The surface this nanobody covers on its target, an archaeal HIT family protein, is mostly loop with a little helix. It mixes exposed hydrophobic side chains with charged and polar ones.

Target sequence: MENCIFCKIIKGEIPAAKVYESDKFLAFLDISPCNKGHTLIIPKEHYVSLNEIPNEDGKEFGELQIKLAKSVMEATNAGGFNLLLNDGKVAGQEVMHAHLHIQPRFNTDEFSYKWTHTKYEEGEIQKFQDKIKEFLQ

Starting nanobody (VHH): QLQLVESGGGLVQAGGSLRLSCTASGSTLAMGWFRQGPGKEREFVASILVDSGTTYYVDSVKGRFTISRDNAKNTLYLQMNSLKSEDTAVYYCAAIARDDGSLYLHWGKGTRVTVSS

All structures and outcomes here are computed: a prediction of the interface, not an assay, decides each verdict. Numbering runs sequentially along each chain and follows no antibody scheme.

At the start, binder Phe44 and Tyr56 rest on target Pro15, and binder Leu49 meets target Ile31. From the binder's CDR3 loop, Ile96 contacts target Ile5, Leu105 contacts target Lys8, and Arg98, Ser102 and Leu103 gather around target Glu94. Each candidate is made from the running best and compared with it, beginning with this design.

The first candidate pairs L103I with L105K. Binder Leu103 makes a backbone-to-backbone hydrogen bond with target Glu94 and leans on Val95, while Leu105 lies against target Lys8. The predicted binding call is greatly weakened relative to the running best. No reliable bound arrangement emerges. A lysine beside target Lys8 could be repelled, but this candidate alone cannot separate the two mutations.

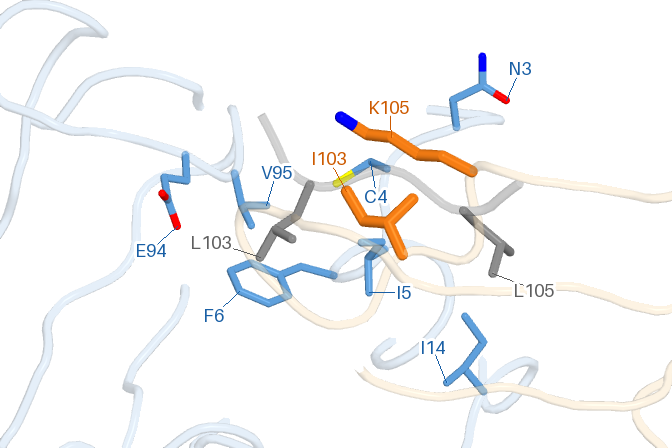
L103I and L105K laid onto the earlier design's pose near target Asn3, Ile5, Glu94 and Val95, with old side chains gray, new ones orange and target residues blue. Only one of the repeated predictions is pictured each time, with dashes for its possible hydrogen bonds; some don't hold up in repeat predictions, and the text doesn't count them.

Next come L29F, Y56R and L105D. Binder Leu29 grazes target Ile31 and Ser32, Tyr56 covers target Pro15, and Leu105 contacts target Lys8. For predicted binding, the combination is very harmful, and the nanobody cannot be placed with confidence. Putting charges at two packing positions is a plausible cause, though no single mutation can be blamed.

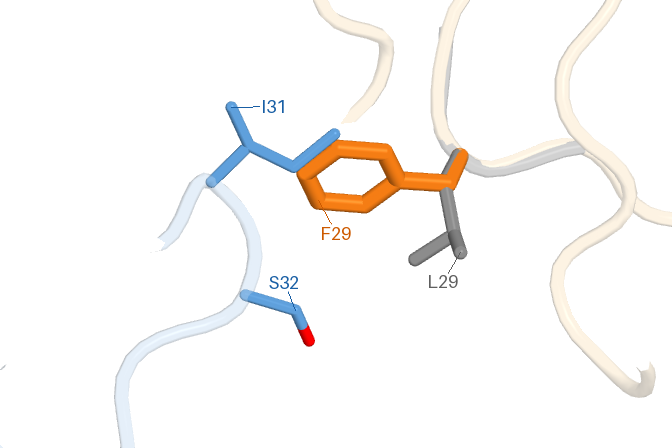
L29F laid onto the earlier design's pose, beside target Ile31 and Ser32.

S47M, Y56F and R98K arrive together. Binder Ser47 brushes target Pro15, Tyr56 sits against that proline, and Arg98 forms a salt bridge with target Glu94. As modelled, this variant may well bind far less tightly than the running best. It has no trustworthy pose to inspect. Y56F and R98K look conservative, but one removes a hydroxyl and the other changes the reach and shape of a charge, while methionine adds bulk. Any of these could matter.

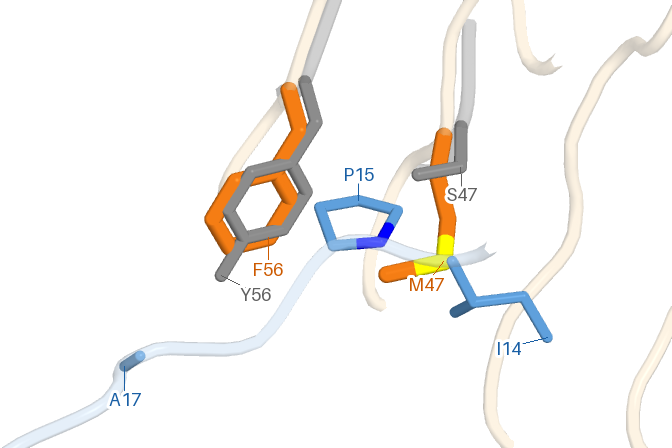
S47M and Y56F with target Ile14, Pro15 and Ala17.

Another candidate takes L103I alone, changing the leucine that bonds to the backbone of target Glu94 and touches Val95. The prediction is that L103I likely makes a tighter binder, and it becomes the running best. Ile103 keeps the backbone bond and packs against both Glu94 and Val95. Its binder neighbours gain contacts too: Ser102 hydrogen bonds to target Lys89, Tyr104 rests on target Asn3, and Leu105 pairs backbones with Asn3. Isoleucine branches close to the backbone, which may favor an extended CDR3 while still supplying hydrophobic bulk. The result also points to L105K as the damaging mutation in the first candidate.

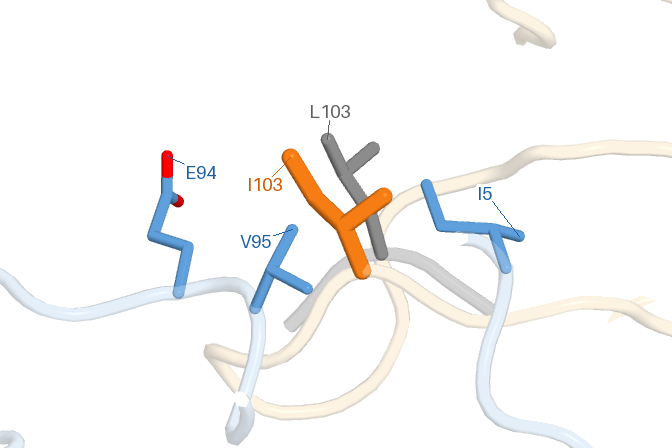
L103I with target Ile5, Glu94 and Val95.

With Ile103 in place, D100Y replaces a binder aspartate that only skims target Lys89. Under this variant, interaction with the target is predicted to be disfavored. Tyr100 finds no steady partner, and binder Arg42 now sits near the like charge of target Lys8. That repulsion, or the loss of a loose attraction to Lys89, may account for the drop.

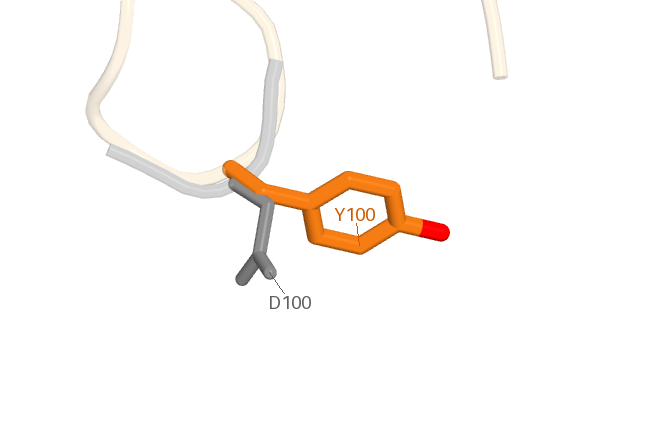
D100Y, with no target residue close enough to be drawn.

G101D and S102D add two acids to CDR3. Binder Gly101 lightly touches target Gln93 and Glu94, and Ser102 hydrogen bonds to target Lys89. Checked in silico, the pair looks like a large downgrade. Asp102 does form a salt bridge with Lys89, but Asp101 stays marginal and binder Leu105 loses its packing against target Asn3. Crowding negative charge beside binder Asp99 and Asp100, close to target Glu94, probably costs more than the bridge returns.

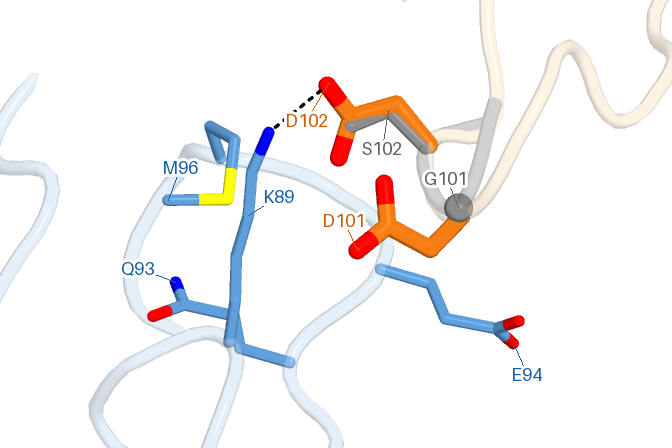
G101D and S102D with target Lys89, Gln93, Glu94 and Met96.

The next candidate carries Y56D, I103N and Y104M. Binder Tyr56 contacts target Pro15, Ile103 lies along target Glu94 and Val95, and Tyr104 meets target Asn3. The computed call is binding much weakened relative to the running best. No dependable pose results. Three packing side chains change at once, two to small polar ones, so lost hydrophobic surface is a reasonable guess.

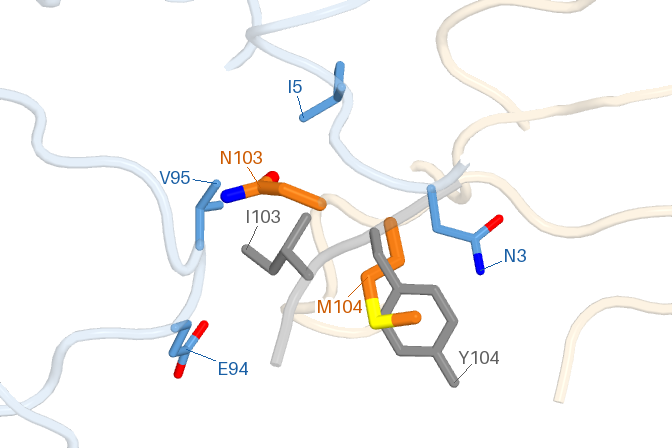
I103N and Y104M with target Asn3, Ile5, Glu94 and Val95.

I103T changes only the isoleucine lying against target Glu94 and Val95. For modelled binding, it is severely harmful, leaving no convincing placement on the target. Threonine branches at the same carbon as isoleucine but is smaller and carries a hydroxyl. Branching alone therefore seems insufficient, and the position appears to need nonpolar bulk as well.

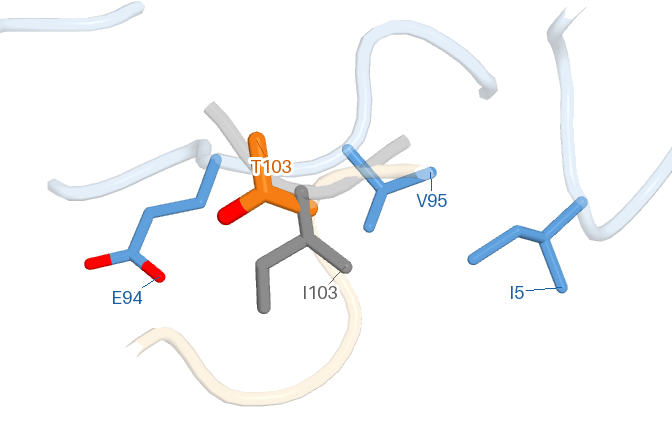
I103T with target Ile5, Glu94 and Val95.

I103G removes that side chain from target Glu94 and Val95 altogether. Taken alone, it may well bind less tightly than the running best, according to the prediction. Gly103 makes only glancing contacts and lacks the backbone bond to Glu94. The binder also loses the Arg98 salt bridge, the Ser102 bond to target Lys89 and the Leu105 backbone bond to target Asn3. Such widespread losses suggest that Ile103 organizes the loop, though the contacts do not explain why glycine suffers less than threonine.

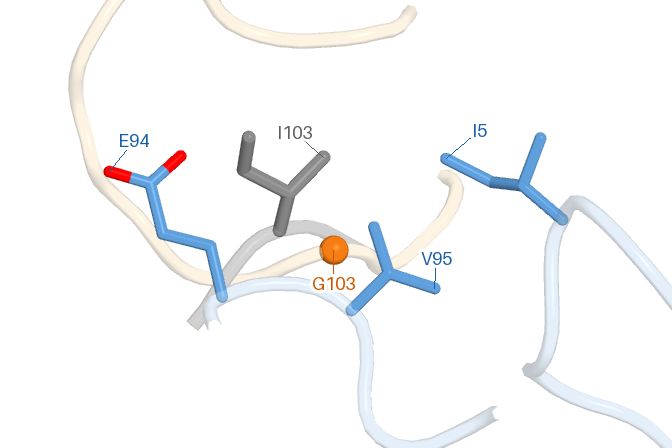
I103G beside target Ile5, Glu94 and Val95.

Over in CDR1, L29V shortens a leucine that just reaches target Ile31 and Ser32. The computation says it likely makes a looser binder. Val29 actually sits more fully against Ile31, so the contacts do not explain the loss.

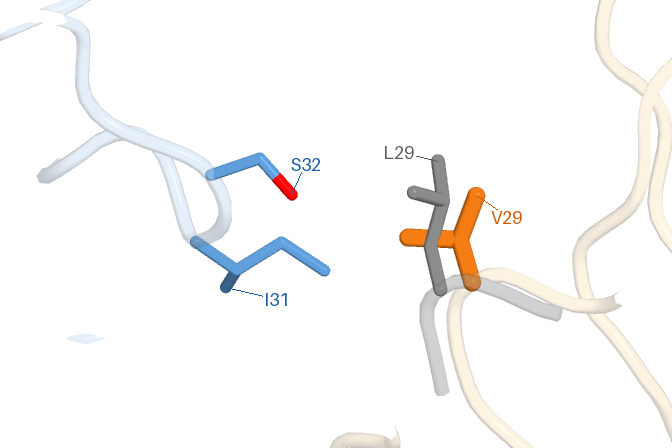
L29V with target Ile31 and Ser32.

I96V and I103L trim the binder residue touching target Ile5 and restore leucine beside target Glu94 and Val95. Under this variant, interaction is expected to be disfavored. Both positions keep their partners, including the backbone bond, so any difference in fit is subtle. The direction agrees with the earlier preference for isoleucine at 103, and the effect of Val96 remains unresolved.

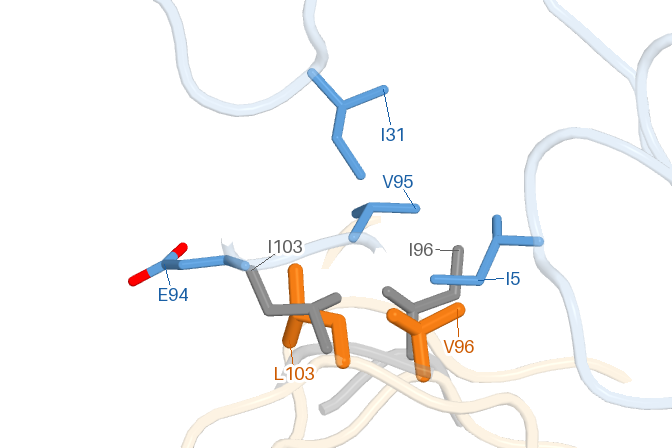
I96V and I103L with target Ile5, Ile31, Glu94 and Val95.

I96W puts the largest side chain where binder Ile96 meets target Ile5. Checked in silico, it looks like a major downgrade. The complex has no well-defined arrangement, perhaps because the rigid indole needs more room than this part of the interface offers.

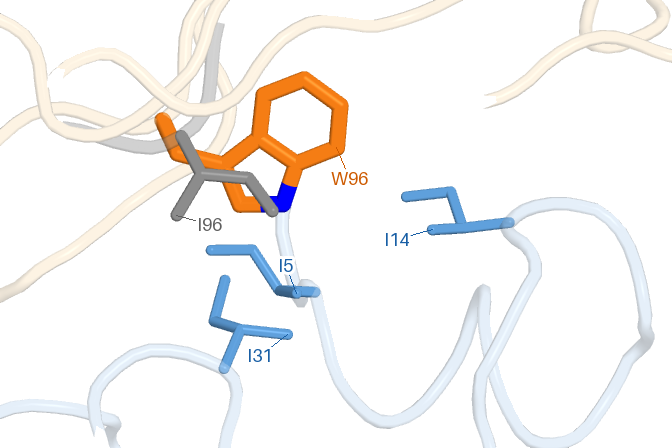
I96W with target Ile5, Ile14 and Ile31.

D51Y, R98S and Y104S come as a set. Binder Asp51 grazes target Ser32, Arg98 both lies against and forms a salt bridge with target Glu94, and Tyr104 rests on target Asn3. The predicted call is sharply weakened binding. Tyr51 and Ser98 hold no steady contact, and Ser104 only brushes target Ile5. Binder Ser102 also lets go of target Lys89, and Leu105 of target Asn3. Stripping two large side chains from CDR3 plausibly loosens the whole loop, but their individual shares are unknown.

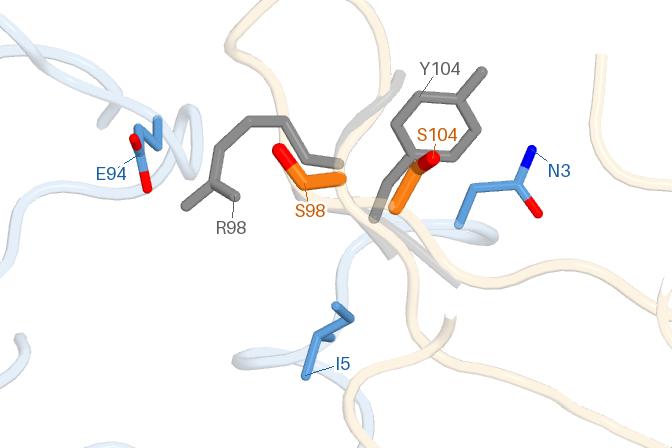
R98S and Y104S with target Asn3, Ile5 and Glu94.

L49I and S102L alter the binder leucine on target Ile31 and the serine bonded to target Lys89. For predicted binding, the pair is beneficial, and both join Ile103 in the running best. Ile49 stays on Ile31, Leu102 settles against target Met96, and binder Asp100 picks up a backbone-mediated hydrogen bond with Lys89. Exchanging a hydrogen bond that competes with water for hydrophobic contact may be the gain, although neither mutation is tested alone.

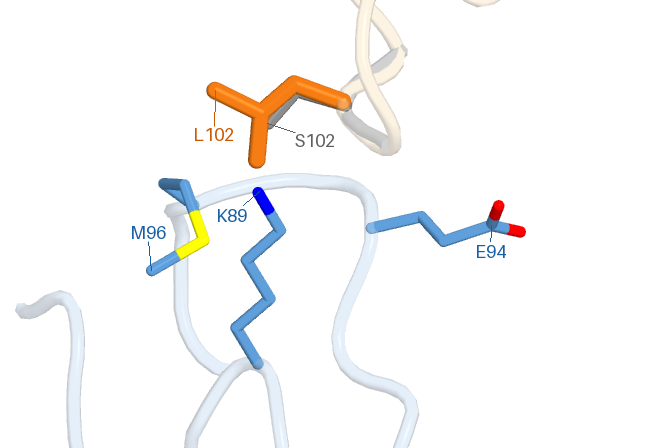
S102L with target Lys89, Glu94 and Met96.

On that background come A30W, G53R and D100G. Binder Ala30 scarcely reaches target Ile31, Gly53 has no steady partner, and Asp100 holds the new bond to target Lys89. In the model, this variant may well bind more tightly than the running best, and all three mutations carry forward. Trp30 spans target Ile14 and Ile31, and binder Arg98 gains packing against target Glu94. Arg53 makes no lasting contact, while Gly100 only skims Lys89. An indole covering two isoleucines is the most visible explanation, but the changes in charge or loop flexibility could also contribute.

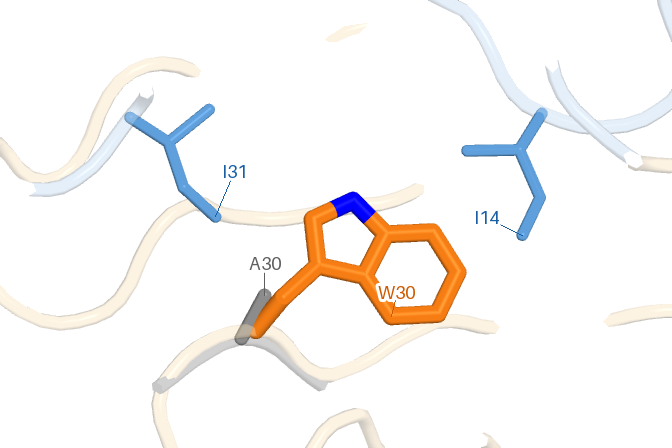
A30W with target Ile14 and Ile31.

I96F places an aromatic ring at the binder's contact with target Ile5. It is predicted to make the nanobody a looser binder than the running best. Yet Phe96 reaches target Ile5, Ile14 and Ile31, binder Phe34 gains contact with Ile14, and Gly100 makes a backbone hydrogen bond to target Lys89. These additions do not explain the decline. Crowding is one possibility, and would fit the heavier penalty for tryptophan here.

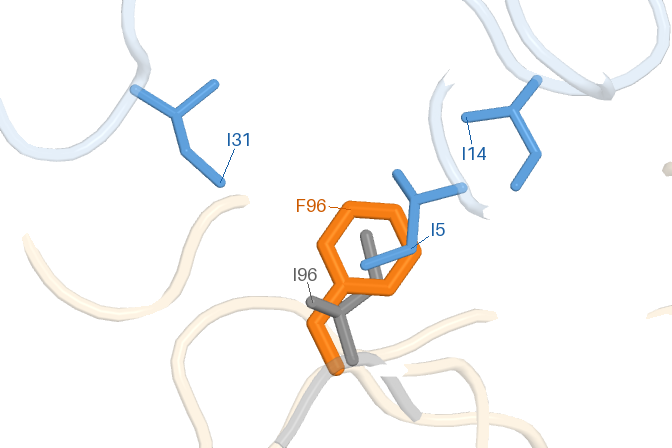
I96F with target Ile5, Ile14 and Ile31.

I103R introduces a positive charge where the isoleucine lies along target Glu94 and Val95. Under this variant, the computed interaction is disfavored. Arg103 keeps the backbone bond and forms a salt bridge with Glu94, but no longer packs against Val95. Binder Arg98 loses its own hold on Glu94, and Leu105 loses its backbone bond to target Asn3. The new arginine seems to displace an existing partner while giving up the hydrophobic fit.

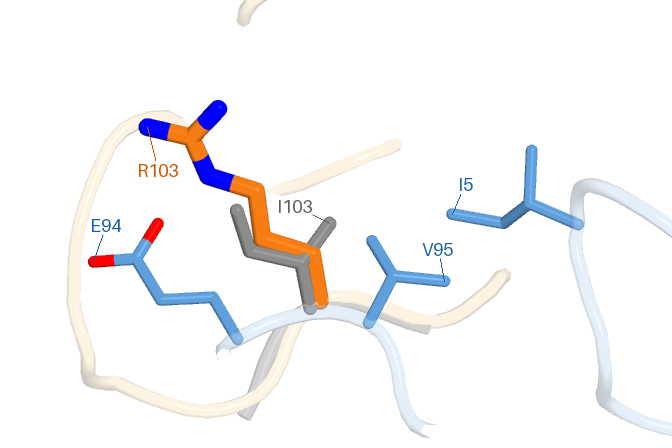
I103R with target Ile5, Glu94 and Val95.

L29Y and Y104K change the binder leucine at the edge of target Ile31 and Ser32 and the tyrosine on target Asn3. Checked in silico, this looks like a wash, so the running best stays. Tyr29 rests against Ser32, while Lys104 merely grazes target Ile5. Binder Leu105 loses its contacts with Asn3, and Arg98 its packing against target Glu94. A gain at one site may offset losses at the other, but the pair cannot establish that.

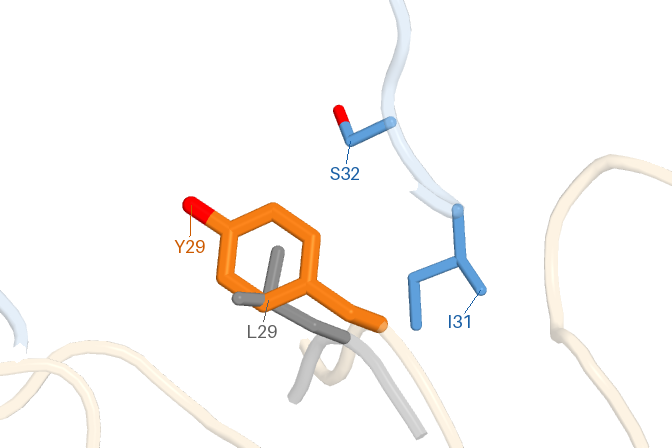
L29Y with target Ile31 and Ser32.

The best design overall carries A30W, L49I, G53R, D100G, S102L and L103I. It is predicted to bind far better than the starting nanobody, with a confidently modelled interface.

Final sequence: QLQLVESGGGLVQAGGSLRLSCTASGSTLWMGWFRQGPGKEREFVASIIVDSRTTYYVDSVKGRFTISRDNAKNTLYLQMNSLKSEDTAVYYCAAIARDGGLIYLHWGKGTRVTVSS

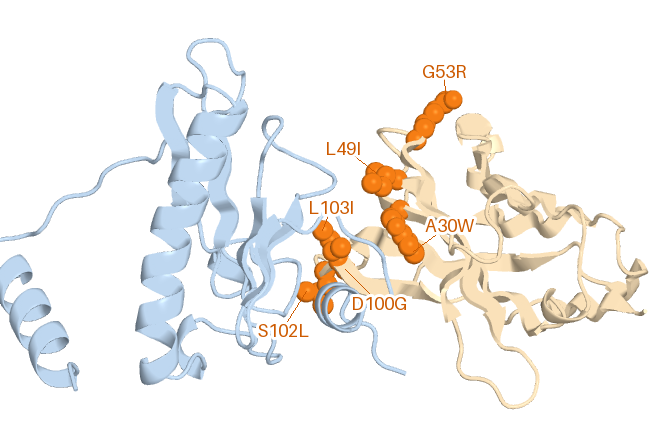
The whole final complex, with the target pale blue, the binder pale orange and the side chains that differ from the start as orange spheres.

For this target, the predictions favor a CDR3 that pairs its backbone with the target's, through binder Ile103 at target Glu94 and binder Leu105 at target Asn3. Position 103 does best with isoleucine, which is both hydrophobic and branched near the backbone. Around it, the favored design keeps Arg98 as the charged partner of target Glu94, Tyr104 on target Asn3, and a medium-sized aliphatic residue at 96 against target Ile5. Leu105 also covers target Lys8 and Ile14.

The remaining contacts are largely hydrophobic: binder Phe44 and Tyr56 on target Pro15, Ile49 on target Ile31, Trp30 across target Ile14 and Ile31, and Leu102 on target Met96. Those last three binder residues are supported only as parts of combinations.

The predictions argue against aromatics at 96, glycine or polar and charged side chains at 103, lysine at 105, valine at 29, tyrosine at 100, and paired acids at 101 and 102. They also suggest judging a new salt bridge or extra contact by what happens to the rest of the interface, since several candidates gain one and still fare worse.